Shaping an antibody Fv against a GIY-YIG domain-containing protein

The target was a GIY-YIG domain-containing protein, or possibly one domain of it, with this sequence: MFYLYILQSESTGRFYVGHTEDLENRLLEHNRGESKSTRNRGPWRPVYSETFQNRADAQRREYEIKSKKSSESIKRIIRHQHKS

The binder was an antibody Fv that started as: VH: EVQLVESGGGLVQPGGSLRLSCAASGFTLNNNAFNWVRQAPGKGLEWVGEIIIDDGVATTHYAESVKGRFTISRDDSKNSLYLQMNSLKTEDTAVYYCARSVIIYGPGDSYTLGMDPWGQGTTVTVSS VL: DIVMTQTPLSLSVTPGQPASISCKSSQSLVHSNGYTLLNWVLQKPGQSPQRLIYELTRRASGVPDRFSGSGSGTDFTLKISRVEAEDVGVYYCMQNYNLPTFGQGTKLEIK

A model of the two together, with the target as the first chain:
Amino acid sequence: MFYLYILQSESTGRFYVGHTEDLENRLLEHNRGESKSTRNRGPWRPVYSETFQNRADAQRREYEIKSKKSSESIKRIIRHQHKS
Amino acid sequence: EVQLVESGGGLVQPGGSLRLSCAASGFTLNNNAFNWVRQAPGKGLEWVGEIIIDDGVATTHYAESVKGRFTISRDDSKNSLYLQMNSLKTEDTAVYYCARSVIIYGPGDSYTLGMDPWGQGTTVTVSS
Amino acid sequence: DIVMTQTPLSLSVTPGQPASISCKSSQSLVHSNGYTLLNWVLQKPGQSPQRLIYELTRRASGVPDRFSGSGSGTDFTLKISRVEAEDVGVYYCMQNYNLPTFGQGTKLEIK
Repeated sequence: MFYLYILQSESTGRFYVGHTEDLENRLLEHNRGESKSTRNRGPWRPVYSETFQNRADAQRREYEIKSKKSSESIKRIIRHQHKS
Repeated sequence: EVQLVESGGGLVQPGGSLRLSCAASGFTLNNNAFNWVRQAPGKGLEWVGEIIIDDGVATTHYAESVKGRFTISRDDSKNSLYLQMNSLKTEDTAVYYCARSVIIYGPGDSYTLGMDPWGQGTTVTVSS
Repeated sequence: DIVMTQTPLSLSVTPGQPASISCKSSQSLVHSNGYTLLNWVLQKPGQSPQRLIYELTRRASGVPDRFSGSGSGTDFTLKISRVEAEDVGVYYCMQNYNLPTFGQGTKLEIK
């Protein structure tokens, strides 16, 4: 299984969007500073995920979300997707 | 670096008014809660009120001791919060701090983290 | 309003000895996501308050591991395993489950 995930920084409130096949390990990598984009901006907390059967779909979803370029758009995804 | 700086404290007579400012840097106001917390001389910390900014919408709440006399507002263009204090009493004498609480949006219901950072404080003295 | 009650209000501790501060809330602080929204705040002499512990057990950045938080939904404890001179100040428990409220504070002194 593959995941689209969104993290939130506890220090800045900023969001990070990625994809992975091992969500638990990927979070540990971010909090250990093993990714340039999230290094020194932690701690990071998972706030949203979606599951996919293949990597390409997770990656496409990541790109779609990143193209929105605003925290308000990301926040709507986190809150509104599952109200029903 | 994320920072809050209070200003606007001073000496005021009972019944007077004063406006405090809290300038934020290193982050924008949206998607945060901000608290005003005061400390009377020799006393503990007392929460005064909050402004929660979510999707650009501000919601405020106040401690019972200041409700109706104090108003919290923001100015996005200056990245600043304000505490308007009216009908001041000698009991309002304190150092006033602003403090941020990050809003975490999931999973589940939104919630806030504890207050971080705190500003350096600004002193209000209400005396005749 | 949720009432936060601290005991003791004052501690005098020999350096190197442990210290323990209790805090009780008038209702549960457990959020629907399972986190307990209880914080410890330290105010060192002449300084602004600073976050020490959040979500019951999580140390803020730069806080030494001799500080630990624990508790249930209404009964909380801050422990310092070995008190050092730099730990002097006033410790507050604080809840952010709803409208934030603070305990009365516990003044820690070195004797």

The site combined a stretch of strand and loop from Gln8 to Phe15, a strand bearing Arg45, and a helix presenting Lys75 and Arg79. Binder residues are labelled heavy or light, and all others belong to the target. Numbering runs sequentially along each chain and follows no antibody scheme. All structures were computer models, and the effects on binding were predicted from them without measurement.

In the starting model, heavy Asp54 and heavy Asp55 formed salt bridges with Lys75 and Arg79, while heavy Tyr105 lay against the same basic residues. Light Glu55 paired with Arg45, and light Tyr54 and light Arg58 engaged Glu10. Each mutant was made from the running best and compared with it.

The first mutant, light p.Asn33Phe in CDR-L1, was predicted to bind better. Neither side chain kept a steady contact with the target. Elsewhere, heavy Tyr105 gained packing against Phe15 and a hydrogen bond to Lys75, and heavy Pro107 settled against Gln81. The benefit was presumably indirect, and the swap was carried forward.

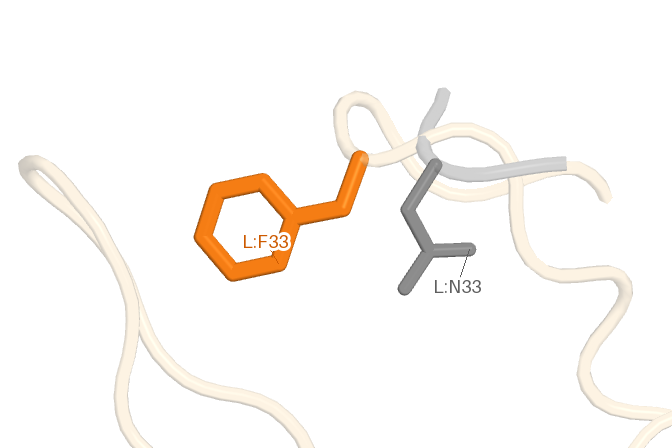
Light p.Asn33Phe is shown with the old side chain gray and the new one orange; target residues, blue in the close-ups, are too distant to appear here. Here and below, any dashes link polar atoms that lie close in one sampled model; the text counts only contacts that most of the models share.

Heavy p.Asn30Asp in CDR-H1 was predicted to be beneficial. The asparagine had only grazed Ser71 and Lys75, whereas the aspartate formed a salt bridge with Lys75. Since the two side chains are nearly the same size, the added negative charge was the likely cause. Heavy Asn31 also gained packing and a hydrogen bond to the Gly13 backbone, and heavy Val102 met Glu10. This swap joined the running best.

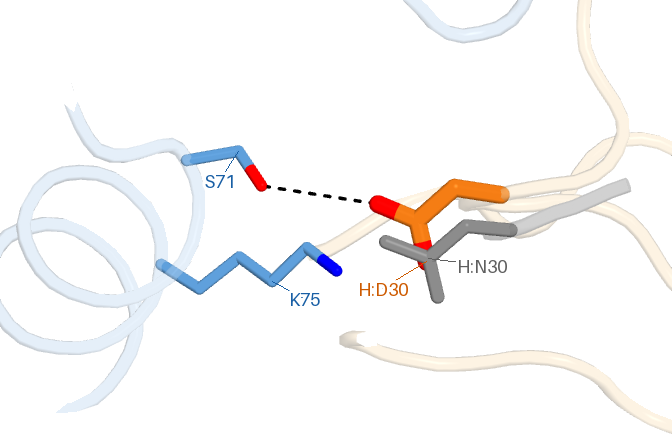
Heavy p.Asn30Asp is shown with target Ser71 and Lys75.

Nearby, heavy p.Asn32Tyr was predicted to be neutral. Tyrosine preserved the hydrogen bond to the Thr12 backbone and added packing on that residue, while heavy Ile104 reached Gln8. However, the heavy Asp30 salt bridge, the hydrogen bond from heavy Asn31 to Gly13 and the contact of heavy Phe27 with Thr12 disappeared. Gains and losses may have cancelled, and the asparagine stayed.

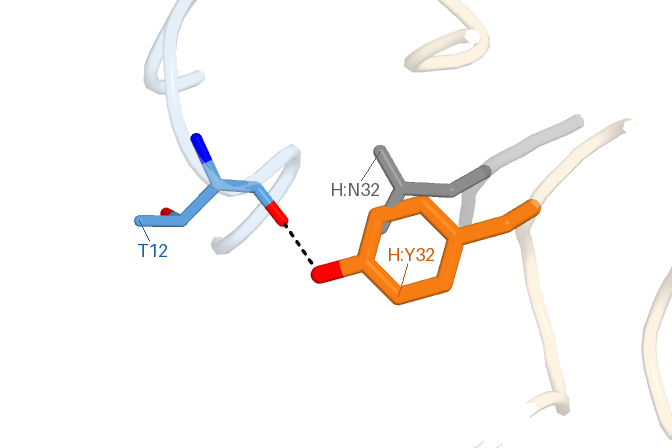
Heavy p.Asn32Tyr is shown with target Thr12.

With heavy p.Gly56Asn in CDR-H2, the Fv was predicted to bind more tightly. Neither residue touched the target consistently, so the contacts did not explain the gain. Asparagine allows less backbone freedom than glycine and might have steadied the adjoining aspartates. The mutant became the running best.

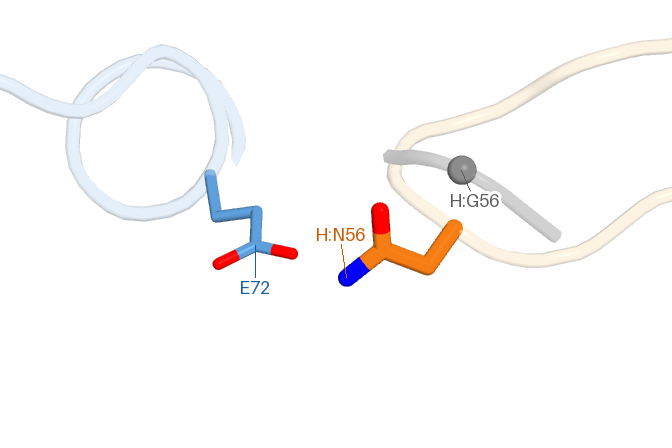
Heavy p.Gly56Asn is shown with target Glu72.

Heavy p.Leu113His in CDR-H3 was predicted to bind far worse. Like leucine, histidine rested against Glu10, and both it and light Tyr35 gained hydrogen bonds to Arg45. These additions did not account for the decline, although partly burying a polar ring can cost more than its hydrogen bonds repay. Leucine was retained.

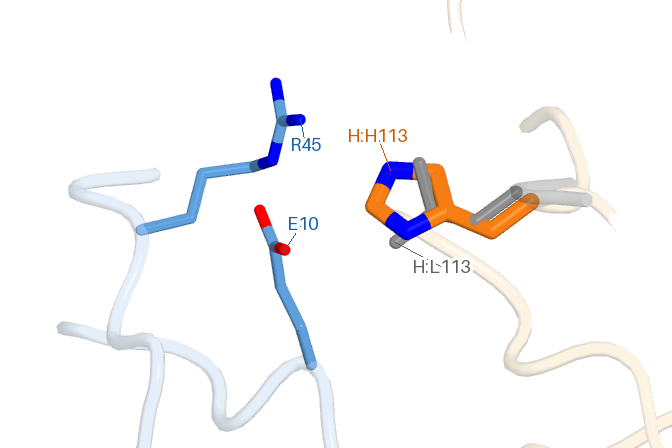
Heavy p.Leu113His is shown with target Glu10 and Arg45.

In the same loop, heavy p.Tyr105Ile was predicted to be strongly deleterious. Isoleucine kept the backbone hydrogen bond to Gln8 and the packing against Phe15, Lys75 and Arg79, and even reached Ile78. It could not replace the tyrosine's hydrogen bond to Lys75, and heavy Asn32 lost its bond to Thr12. A flat ring with a polar tip apparently suited this surface better than a branched hydrocarbon, and the swap was dropped.

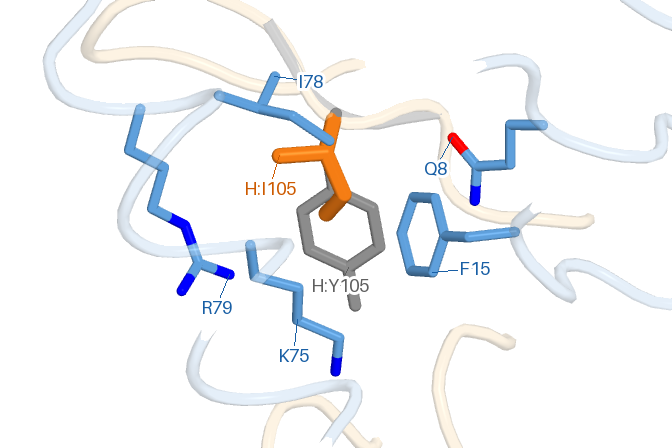
Heavy p.Tyr105Ile is shown with target Gln8, Phe15, Lys75, Ile78 and Arg79.

The mutant carrying heavy p.Gly26His in CDR-H1 was predicted to bind about as well as the running best. This position bonded to Arg41 through its backbone, which histidine could do as readily as glycine. The side chain added no contact and was not adopted.

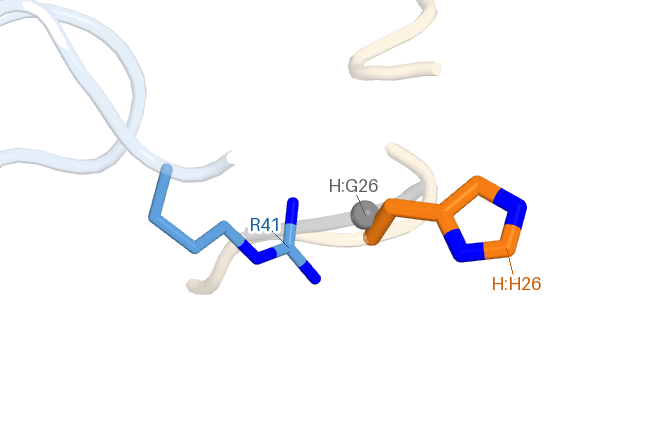
Heavy p.Gly26His is shown with target Arg41.

Heavy p.Pro107Gln in CDR-H3 was predicted to bind much more weakly. Glutamine maintained the packing against Gln81 and added a hydrogen bond to it, but heavy Asn32 lost its bond to Thr12. Proline restricts the backbone, so its value may have lain in shaping the loop. It remained in place.

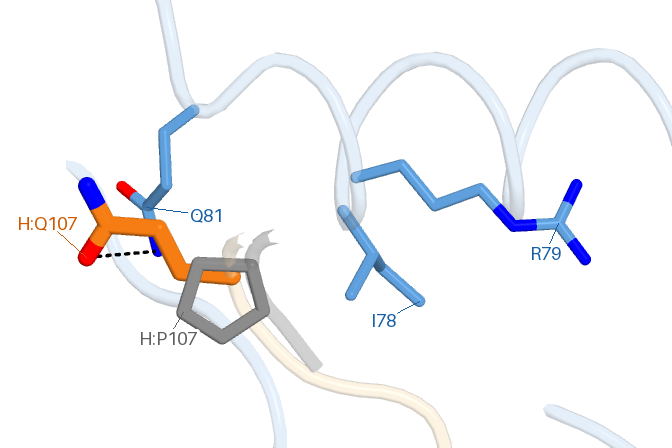
Heavy p.Pro107Gln is shown with target Ile78, Arg79 and Gln81.

At the same position, heavy p.Pro107His was predicted to bind far worse. Histidine still lay against Gln81 and also bonded to the Arg79 backbone, while heavy Asn32 lost its Thr12 bond and heavy Asp55 its packing on Lys75. That both polar replacements fared poorly despite new hydrogen bonds supported a structural role for proline, which was again kept.

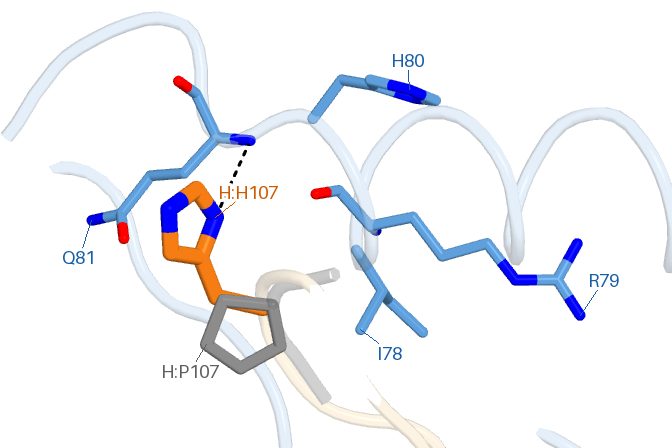
Heavy p.Pro107His is shown with target Ile78, Arg79, His80 and Gln81.

The framework swap light p.Tyr54Lys was predicted to be highly deleterious. Tyrosine had packed against Glu10 and hydrogen-bonded to it. Lysine kept the packing but bonded to the Glu10 backbone, forming no salt bridge despite the opposite charges. Light Glu55 now sat near the like-charged Glu10, and CDR-H1 lost contacts with Thr12, Gly13 and Lys75. The swap seemed to disturb the wider fit and was discarded.

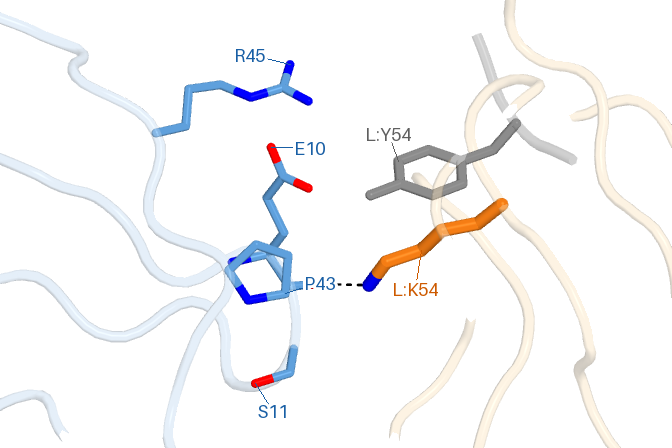
Light p.Tyr54Lys is shown with target Glu10, Ser11, Pro43 and Arg45.

Back in CDR-H1, heavy p.Gly26Leu was predicted to leave binding essentially unchanged. The backbone hydrogen bond to Arg41 vanished, and leucine found no lasting contact in its place. That bond therefore probably contributed little. The running best kept its glycine.

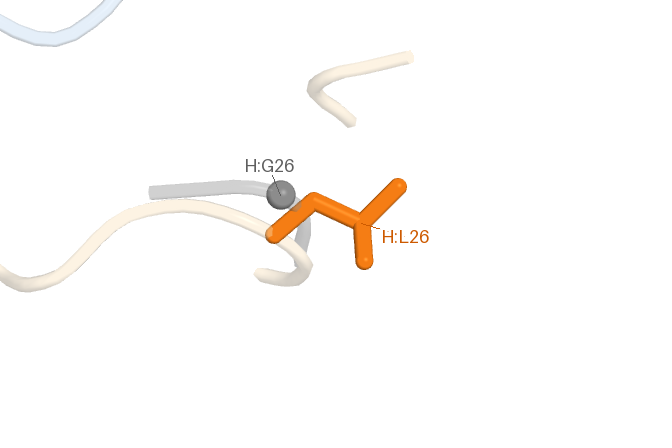
Heavy p.Gly26Leu is shown with no target residue near enough to be drawn.

With heavy p.Asp54Arg in CDR-H2, the Fv was predicted to bind far more weakly. Aspartate had bridged Lys75 and Arg79, whereas arginine held no steady contact, plausibly because those positive charges repelled it. CDR-H1 also lost contacts with Thr12 and Gly13. New packing of heavy Pro107 against His82 and Lys83 evidently did not compensate, and the aspartate stayed.

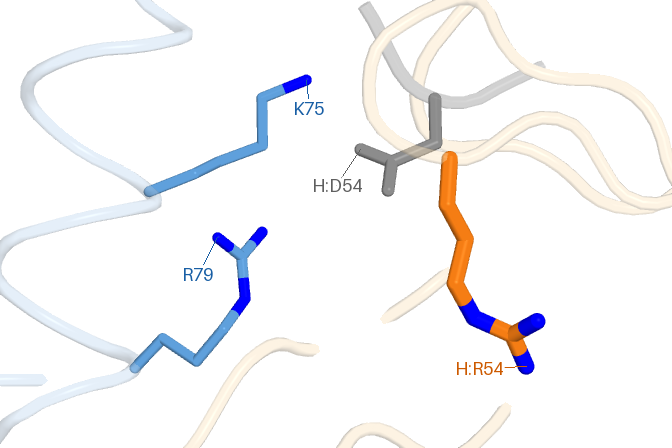
Heavy p.Asp54Arg is shown with target Lys75 and Arg79.

Heavy p.Gly106Tyr in CDR-H3 was predicted to bind worse. Glycine had only brushed Ile78, Arg79 and Gln81, while tyrosine lay against Arg45 and Val47 and hydrogen-bonded to Arg45. Meanwhile, heavy Asn31 let go of Gly13 and heavy Asn32 lost its Thr12 bond. Making room for the ring may have displaced CDR-H1, and the swap was not kept.

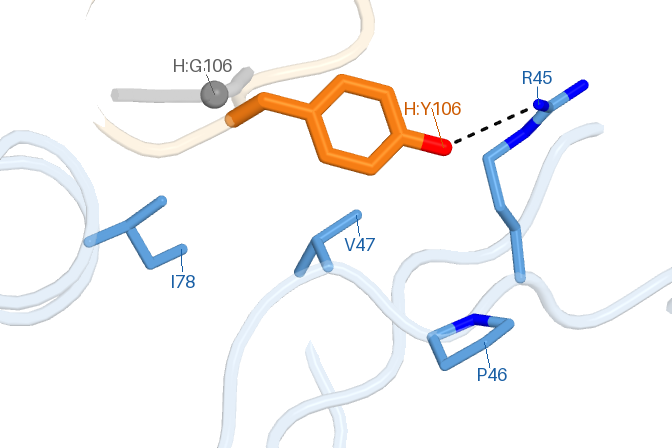
Heavy p.Gly106Tyr is shown with target Arg45, Pro46, Val47 and Ile78.

The CDR-H1 swap heavy p.Asn31Asp was predicted to be deleterious. Asparagine had hydrogen-bonded to both Lys75 and the Gly13 backbone. Aspartate made a salt bridge with Lys75 but gave up Gly13, and neighbouring contacts with Thr12 were lost too. An amide can donate a hydrogen bond where a carboxylate cannot, which may explain why the chemistry favored at heavy position 30 did not transfer. Asparagine was retained.

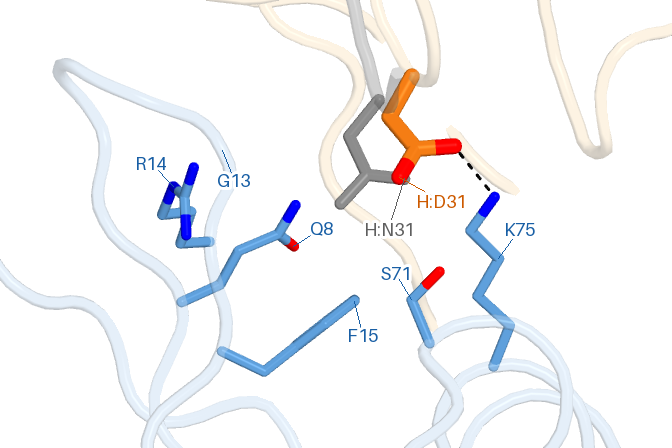
Heavy p.Asn31Asp is shown with target residues including Gly13, Ser71 and Lys75.

Heavy p.Asp30Asn, which restored the starting residue, was predicted to bind much worse. The salt bridge with Lys75 gave way to a glancing contact with Glu72. Heavy Asn31 packed against Lys75 but left Gly13, and heavy Asn32 lost its Thr12 bond. This suggested that the aspartate helped position the loop as well as supplying charge, and it was kept.

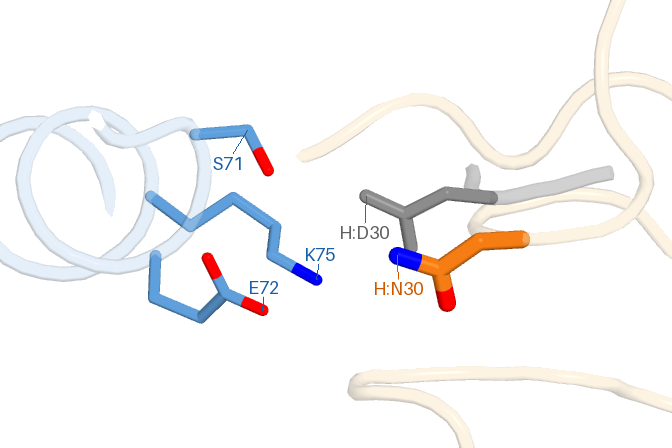
Heavy p.Asp30Asn is shown with target Ser71, Glu72 and Lys75.

The best design overall was light p.Asn33Phe + heavy p.Asn30Asp + heavy p.Gly56Asn. It was predicted to bind far better than the starting Fv, and its interface was modelled with confidence.

Its sequence was: VH: EVQLVESGGGLVQPGGSLRLSCAASGFTLDNNAFNWVRQAPGKGLEWVGEIIIDDNVATTHYAESVKGRFTISRDDSKNSLYLQMNSLKTEDTAVYYCARSVIIYGPGDSYTLGMDPWGQGTTVTVSS VL: DIVMTQTPLSLSVTPGQPASISCKSSQSLVHSFGYTLLNWVLQKPGQSPQRLIYELTRRASGVPDRFSGSGSGTDFTLKISRVEAEDVGVYYCMQNYNLPTFGQGTKLEIK

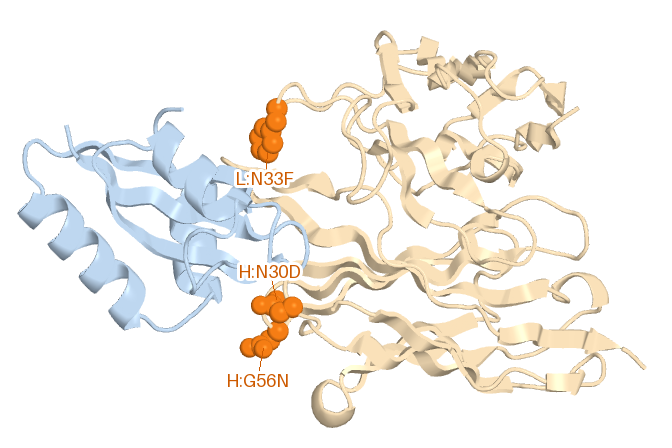
The final complex is shown with the target pale blue, the binder pale orange and the side chains that differ from the start as orange spheres.

Taken together, the predictions favored acidic side chains facing Lys75 and Arg79, specifically aspartate at heavy positions 30 and 54, alongside the untested heavy Asp55. They favored an amide at heavy 31 beside Gly13, tyrosine at heavy 105 between Phe15 and the helix, and leucine at heavy 113 with tyrosine at light 54 around Glu10. Glycine and proline were preferred at heavy 106 and 107, probably for loop shape. Light Phe33 and heavy Asn56 helped without steady target contacts, while heavy 26 and 32 tolerated the larger residues tried. The predictions argued against positive charge at heavy 54 or light 54, and against reshaping CDR-H3 to gain an extra hydrogen bond, a change that often came at the expense of CDR-H1 contacts with Thr12 or Gly13.